Side-chain swaps in a nanobody against a Xanthomonas DUF3693 protein

The target is a DUF3693 domain-containing protein from Xanthomonas.

Target sequence: MAAVEELLDKVKESCSLPSDMALATKLGIQRQLLSKARMGDKPLSDERIAQLCAMAKLDGGAWMARIHAERAASPAEKALWRSVLDRLSAAAAVVALNLSNT

Starting nanobody, with both chains numbered sequentially: QVQLQESGGGLVQTGGSLRLSCKASGRTSGITIMAWSRQAPGKQREFVASIISSSGSTYYSGSVKGRFTVSRDNAKETVYLQMNDLKPEDSAVYYCAAVRINLDNLFSDTEVYWGRGTQVTVSS

Structure prediction before any mutation:
């Protein structure tokens, strides 16, 4: 579940696409690939994840780290990707703190 | 909706130690990062330390690394800053902050809440 399904829904909303069929058409892929990704049957490639983030103007590095952390089978790999996400989040927090002058 | 109350500031000699506390209250769910910043007279507010609520991972500015430790007590909704080997340059008002990160756009939709600050003065 979750991170990939959320990403797909955010892209559809951001691009005003009414369905997974419309999204698949725009990506040049079969709708079944999106359905399998939502169900966790076959993961989306890193290239597809990057493409989706670009279409919706989302932070691709953060989304990639989140998806890989969710997907990872081993505790060590999950911890590695969680660490990447934590470092990105911490950097973003510093920027936000510096900009928060109101 | 989120209120932060710092405490623990004061006057201390060079080389001394202080422990700051920040108690969060109100609608605290969804806060992902707690942080400390400081502002000395005539300077811009600067980042000091942060802690990720879920993982406990900590991050420090170069000027305080090795001397300061940020930690958290989830049960009390409280974050701490242990300050050791204090220097006159550490004198500042220390502010607690609570941060909600938005992965959709890390830099534009992030919410920040600030405390009122607590004064730390390090004498020679």
């Amino acid at each position: 579940m979750a991170a990939v399904e959320e990403l797909l829904d955010k892209v559809k909303e951001s691009c005003s696409l009414p369905s997974d069929m419309a999204l698949a058409t725009k990506l040049g892929i079969q709708r079944q690939l999106l359905s399998k990704a939502r169900m966790g049957d076959k993961p989306l490639s890193d290239e597809r994840i990057a493409q989706l983030c670009a279409m919706a103007k989302l932070d691709g590095g953060a989304w990639m780290a989140r998806i890989h952390a969710e997907r990872a089978a081993s505790p060590a790999e999950k911890a590695l990707w969680r660490s990447v996400l934590d470092r990105l989040s911490a950097a973003a927090a510093v920027v936000a703190l510096n900009l928060s002058n109101t | 909706q989120v209120q932060l109350q710092e405490s623990g500031g004061g006057l201390v000699q060079t080389g001394g130690s202080l422990r700051l506390s920040c108690k969060a209250s109100g609608r605290t769910s969804g806060i992902t990062i707690m942080a400390w910043s400081r502002q000395a007279p005539g300077k811009q507010r600067e980042f000091v330390a942060s802690i990720i609520s879920s993982s406990g991972s900590t991050y420090y500015s170069g000027s305080v690394k090795g001397r300061f430790t940020v930690s958290r007590d989830n049960a009390k909704e409280t974050v701490y800053l242990q300050m050791n080997d204090l220097k006159p340059e550490d004198s500042a008002v220390y502010y607690c902050a609570a941060v909600r990160i938005n992965l959709d756009n890390l830099f534009s939709d992030t919410e920040v809440y600030w405390g009122r600050g607590t004064q730390v003065t390090v004498s020679s």

Every structure and binding outcome here is a computed prediction, not a measurement.

1. What do the swaps A35R, Y59Q and A97L do to the nanobody's binding? Prediction: They greatly impair it. At the start, binder Y59 in CDR2 lies against target D86, R87 and A90, while both alanines just reach target L97. The variant cannot be placed reliably on the target. Crowding near target L97 or loss of the aromatic ring could be responsible. The starting design remains the incumbent, the best so far and the base for the next variant.

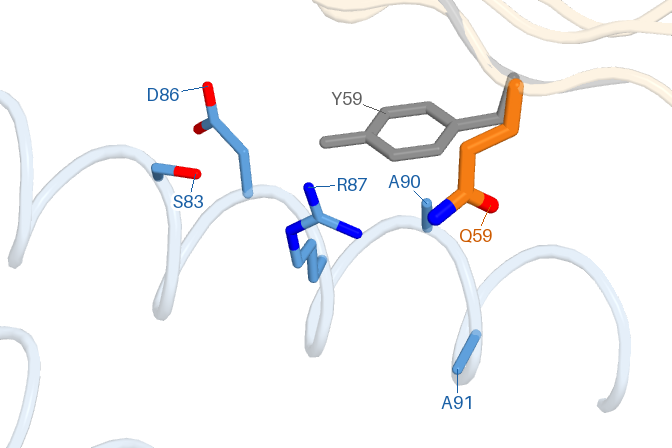
Y59Q laid onto the earlier pose near target D86, R87 and A90, with the old side chain gray, the new one orange and target residues blue. In every panel, a dashed line is a polar contact in that particular model; only those that persist from model to model count as bonds in the text.

2. Do S57G, N105T and F107L make a better or a worse binder? Prediction: Neither; it stays comparable. Glycine gives up the hydrogen bond from binder S57 to target D86. In CDR3, T105 picks up target L58, and L107 meets target A92 and V95 as the phenylalanine does. Small gains and losses may cancel, and the incumbent stays.

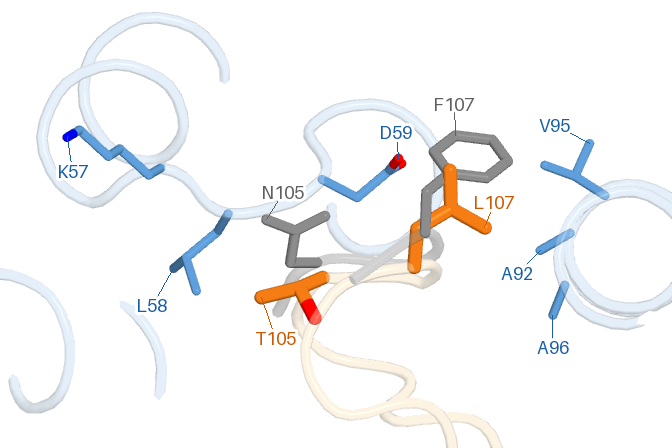
F107L and N105T beside target L58, A92 and V95.

3. What happens to binding in the variant with Y59N and F107W? Prediction: It likely goes down. Tryptophan keeps target A92 and V95, adds A91 and hydrogen-bonds to target D59. Asparagine, however, loses the tyrosine's packing against target D86, R87 and A90 and only grazes V94. The lost ring plausibly costs more than the larger one brings.

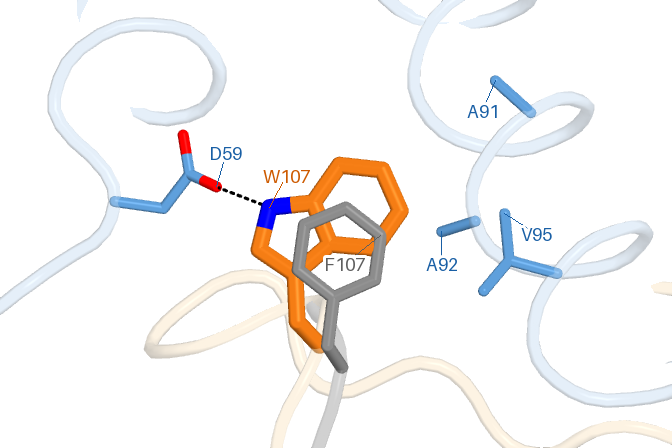
F107W among target D59, A91, A92 and V95.

4. Does the variant with D104A, F107T and T110L gain or lose affinity compared with the incumbent? Prediction: It loses affinity. Among these CDR3 swaps, alanine removes the salt bridge to target K10 and settles against target W63 and R66. T107 makes no lasting contact, while L110 still meets target A96. Binder L103 gains target L88 and S89, which apparently does not make up for the losses.

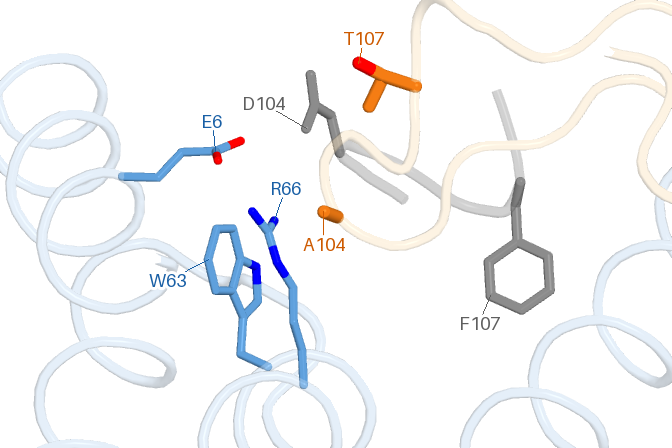
D104A and F107T, with the old binder laid onto the new pose, near target E6, W63 and R66.

5. What is the binding consequence of I33L, L103N and F107M? Prediction: Essentially unaltered binding. In CDR1, L33 keeps target A93 but loses S89. Binder position 103 only skims the target before and after, and methionine covers target A92 and V95, suggesting that a flexible hydrophobic chain can stand in for the ring here. None of these swaps is carried forward.

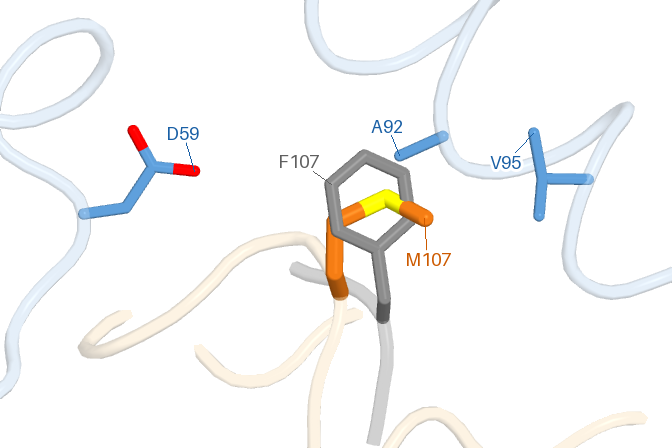
F107M beside target D59, A92 and V95.

6. What do I101V and T110I do to binding? Prediction: They impair it. Binder I101 in CDR3 rests on target S89, A92 and A93, and the shorter valine only brushes the first two. I110 adds target A92 to the existing contact with A96. Looser packing at 101, a poor fit of isoleucine at 110, or both could be the cause.

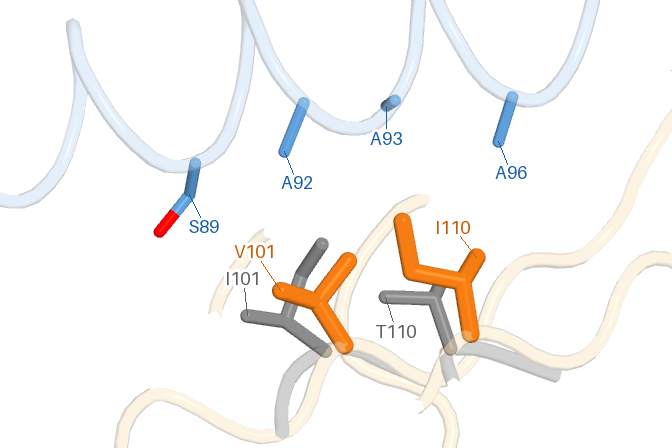
I101V and T110I along target S89, A92, A93 and A96.

7. Do I33T and A35F turn the nanobody into a better or a worse binder? Prediction: A far worse binder. In the incumbent's CDR1, I33 covers target S89 and A93, and A35 lightly touches target L97. No dependable bound arrangement emerges for the variant. Threonine offers less hydrophobic surface, and a phenyl ring may not fit where a methyl group sits.

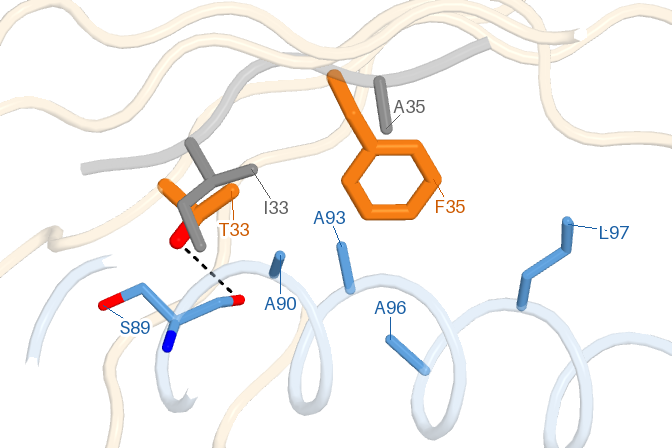
I33T and A35F near target S89, A93 and L97.

8. What happens to binding with I33H, L106N and V112F? Prediction: It likely falls. Histidine hydrogen-bonds to target S89. In CDR3, N106 bonds to the backbone of target K57 and D59 but gives up the leucine's contacts with A62 and A92, and F112 loses target A96. Binder V99 and F107 also shed some packing. The new hydrogen bonds seem a poor exchange for nonpolar contact.

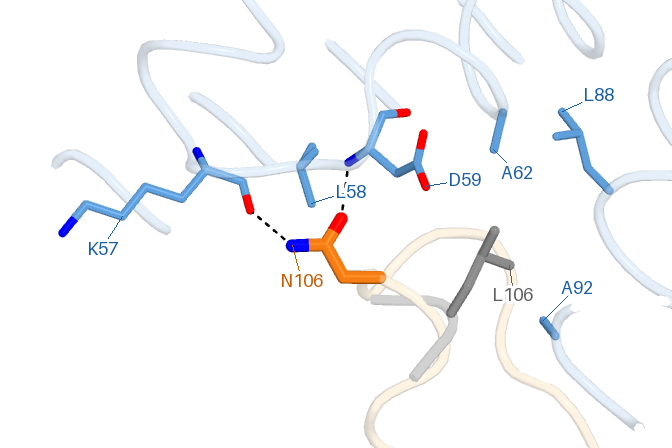
L106N beside target K57, L58, D59 and A62.

9. Does the variant with S55K and D104Y gain or lose affinity? Prediction: It loses affinity. Binder S55 in CDR2 hydrogen-bonds to target D86, whereas lysine, despite its complementary charge, hardly reaches that residue. Y104 lies against target A62, W63 and R66, without the salt bridge to K10. Both variants that remove binder D104 fare worse, which hints that the acid matters, though neither isolates it.

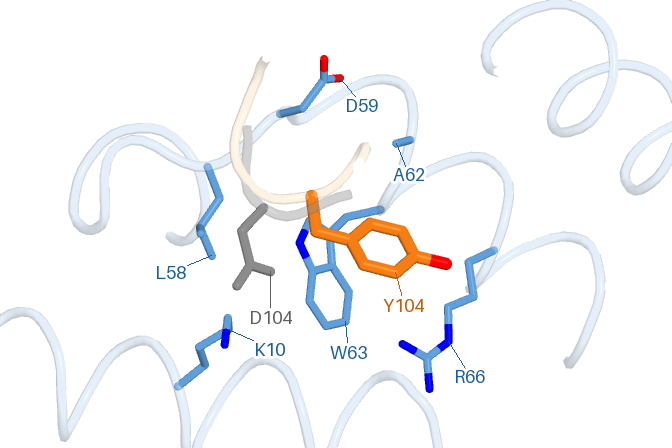
D104Y with target K10, A62, W63 and R66.

10. What is the consequence of L103F and V112D for binding? Prediction: Sharply reduced binding. In the incumbent, L103 sits loosely near target A62, W63 and L85, and V112 leans on target A96 and S100. The variant has no trustworthy pose. Burying a charge at 112 could be costly, and the bulkier ring at 103 may also interfere.

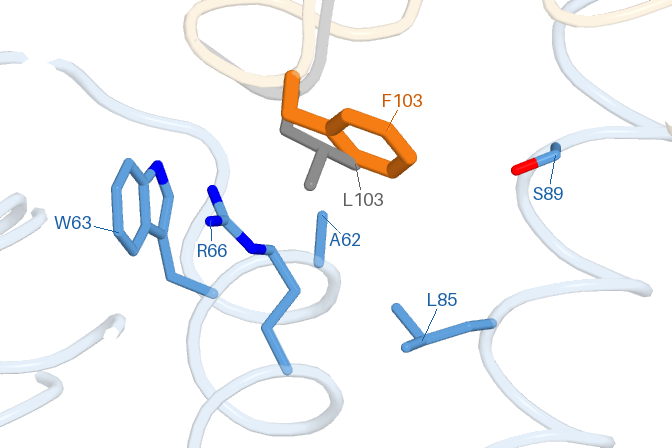
L103F near target A62, W63, R66 and L85.

11. How do S57E and Y59S affect binding? Prediction: They weaken it. Neither CDR2 position keeps a stable contact, so the hydrogen bond from 57 to target D86 and the ring's packing on target D86, R87 and A90 both disappear. Glutamate may be repelled by that aspartate, and serine is probably too small to replace tyrosine.

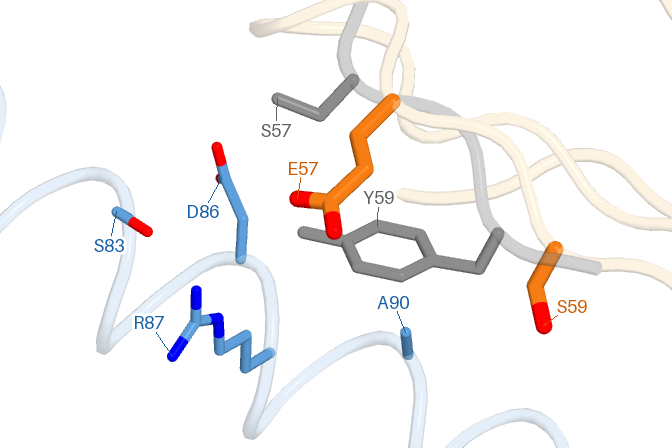
Y59S and S57E opposite target S83, D86, R87 and A90.

12. Is the nanobody a better or a worse binder with Y59R, I101L and L106T? Prediction: A much worse binder. These swaps alter Y59 over target R87 and A90, I101 over target S89, A92 and A93, and L106 against target D59, A62 and A92. The variant's placement is too uncertain to read contacts from. Disturbing several packing sites together may be too much, and no single swap can be blamed.

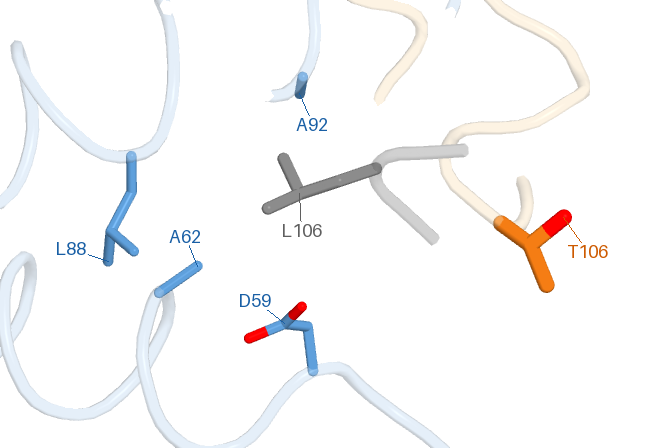
L106T laid onto the earlier pose beside target D59, A62, L88 and A92.

13. What happens to binding in the variant with S50A and L103I? Prediction: It likely stays put. Binder S50 in CDR2 has only a glancing contact with target A90, so alanine has little to lose. I103 packs against target A62 and R66, and binder L106 gains target L88, but the added contact brings no clear benefit. The incumbent is unchanged.

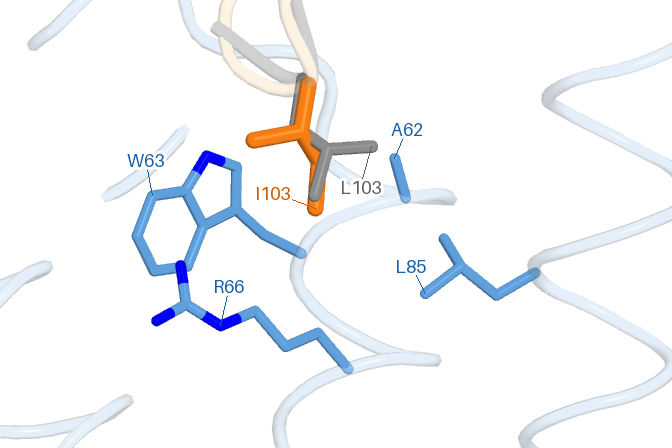
L103I beside target A62, W63, R66 and L85.

14. Do I33V and I101K gain or lose affinity relative to the incumbent? Prediction: They lose affinity. V33 keeps target A93 but not S89, and K101 retains only a faint touch on target A92. Binder I52 and V99 also slip off target D86 and A93, respectively. A charged lysine probably suits this alanine-rich helix poorly, although the valine may contribute.

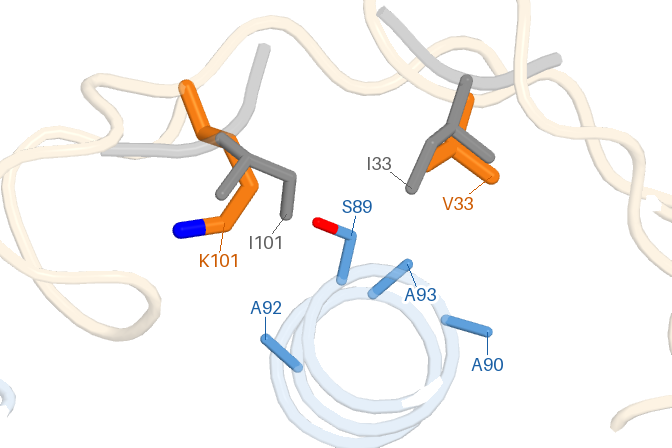
I33V and I101K facing target S89, A90, A92 and A93.

15. What follows for binding from L103I with F107A? Prediction: Roughly unaltered binding. I103 again meets target A62 and R66, while A107 loses the ring's hold on target A92 and V95. Binder D104 gains a backbone hydrogen bond with target D59 and another bond to W63, which may compensate. The ring appears dispensable in this setting, and the starting design is still the incumbent.

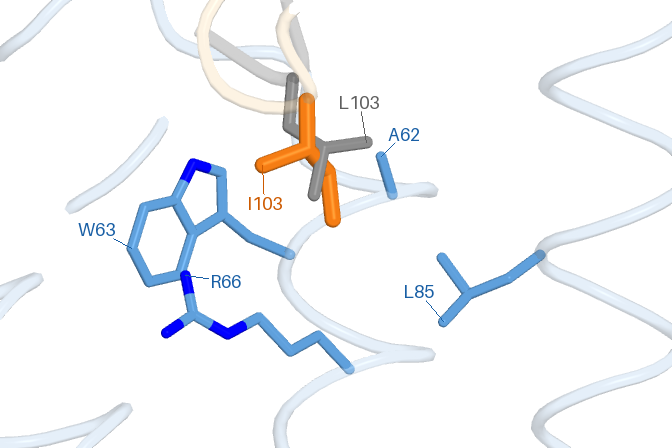
L103I with target A62, W63, R66 and L85.

16. What do S57R and L106P do to binding? Prediction: They greatly enhance it. Arginine replaces the serine's hydrogen bond to target D86 with a salt bridge and also rests on target S83. Proline keeps target D59 and A62 and trades A92 for L88. Around it, binder D104 and N105 hydrogen-bond to the backbone of target D59 and K57, respectively, and binder F107 gains target L88, though binder V99 loses target L97. Proline restricts the backbone and may hold CDR3 in a shape that fits the target loop, but this variant does not separate the two swaps. Both are carried into the new incumbent.

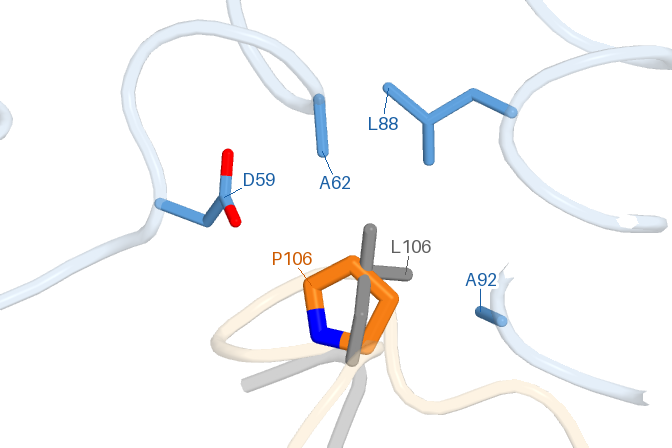
L106P among target D59, A62, L88 and A92.

17. Do R57S and I101V make this incumbent a better or a worse binder? Prediction: Neither; it remains comparable. Serine returns to a hydrogen bond with target D86, and valine keeps target S89 while losing A93. Since the predicted advantage survives without the arginine, P106 is the likelier source of the previous gain. Valine at 101 also seems tolerable here, so it need not explain variant 6 by itself. The incumbent keeps R57 and I101.

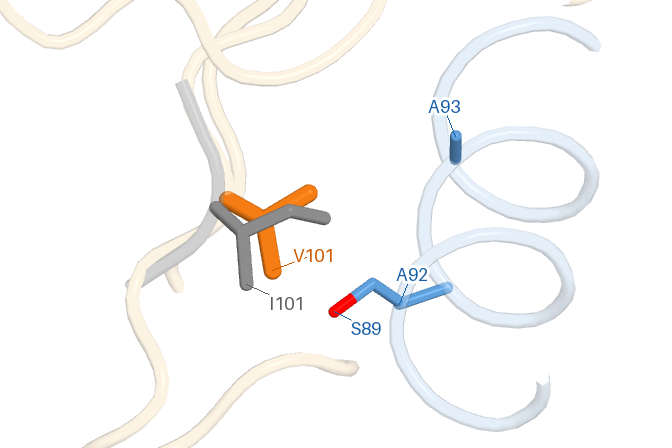
I101V beside target S89, A92 and A93.

18. What happens to binding with F107I and V112I? Prediction: It likely drops steeply. In the incumbent, F107 spans target L88, A91, A92 and V95, and V112 meets target A96, L97 and S100. Although both swaps stay hydrophobic, no reliable complex results. The ring may matter more beside P106 than in the starting loop, or position 112 may have no room for a larger side chain; the contacts cannot decide.

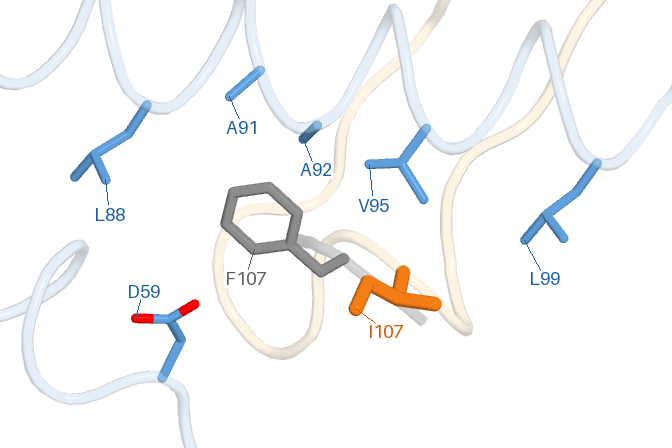
F107I near target L88, A91, A92 and V95.

19. Does the variant with I33V, S55R and N105R gain or lose affinity compared with the incumbent? Prediction: It gains affinity. R55 turns a hydrogen bond with target D86 into a salt bridge and lies against target R82, despite their like charges. R105 keeps the bond to the backbone of target K57 and adds one to that of A56, while V33 still covers target S89 and A93. Elsewhere, packing shifts both ways: binder I52 gains target A90, for example, and binder P106 loses target A62. The reach of the arginines may explain the gain, but no swap is isolated. All three are kept.

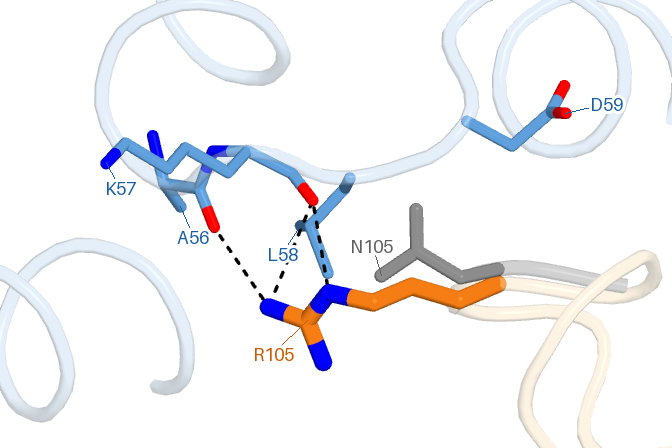
N105R beside target A56, K57, L58 and D59.

This last incumbent is the best design overall. It carries I33V, S55R, S57R, N105R and L106P, has a confidently modelled interface, and is predicted to bind far better than the start.

Final sequence: QVQLQESGGGLVQTGGSLRLSCKASGRTSGITVMAWSRQAPGKQREFVASIISSRGRTYYSGSVKGRFTVSRDNAKETVYLQMNDLKPEDSAVYYCAAVRINLDRPFSDTEVYWGRGTQVTVSS

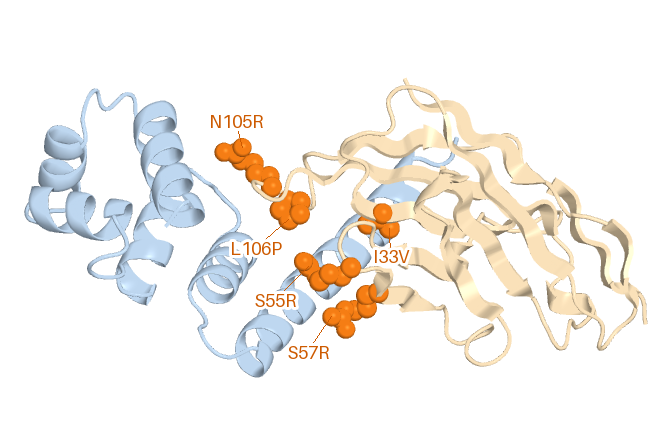
The whole final complex, with the target pale blue, the binder pale orange and the side chains that differ from the start as orange spheres.

The predictions favor a binder that lays well-fitted, mostly hydrophobic side chains along the target's alanine-rich helix. Binder V33, I52, V99 and I101 cover the stretch around target S89 to A93, and binder F47, F107, T110, V112 and W114 extend that cover to target S100. Tyrosine is favored at binder 59, over target R87 and A90: every variant that replaces it fares worse, though always with other swaps present.

Around this core, the predictions favor polar partners for the target's charges and exposed backbone. These are arginines at binder 55 and 57 facing target D86, with serine also serviceable at 57, aspartate at 104 for target K10, and a hydrogen-bond donor at 105 for the target loop around K57. Proline at binder 106 is the likeliest source of the largest gain.

The predictions disfavor combinations that put bulk at binder 35 or 97, put charge at 101, replace V112, or trade nonpolar packing for hydrogen bonds. Binder 103 accepts isoleucine or asparagine. Position 107 tolerates several side chains in the starting loop, but phenylalanine is the safer choice once P106 is in place.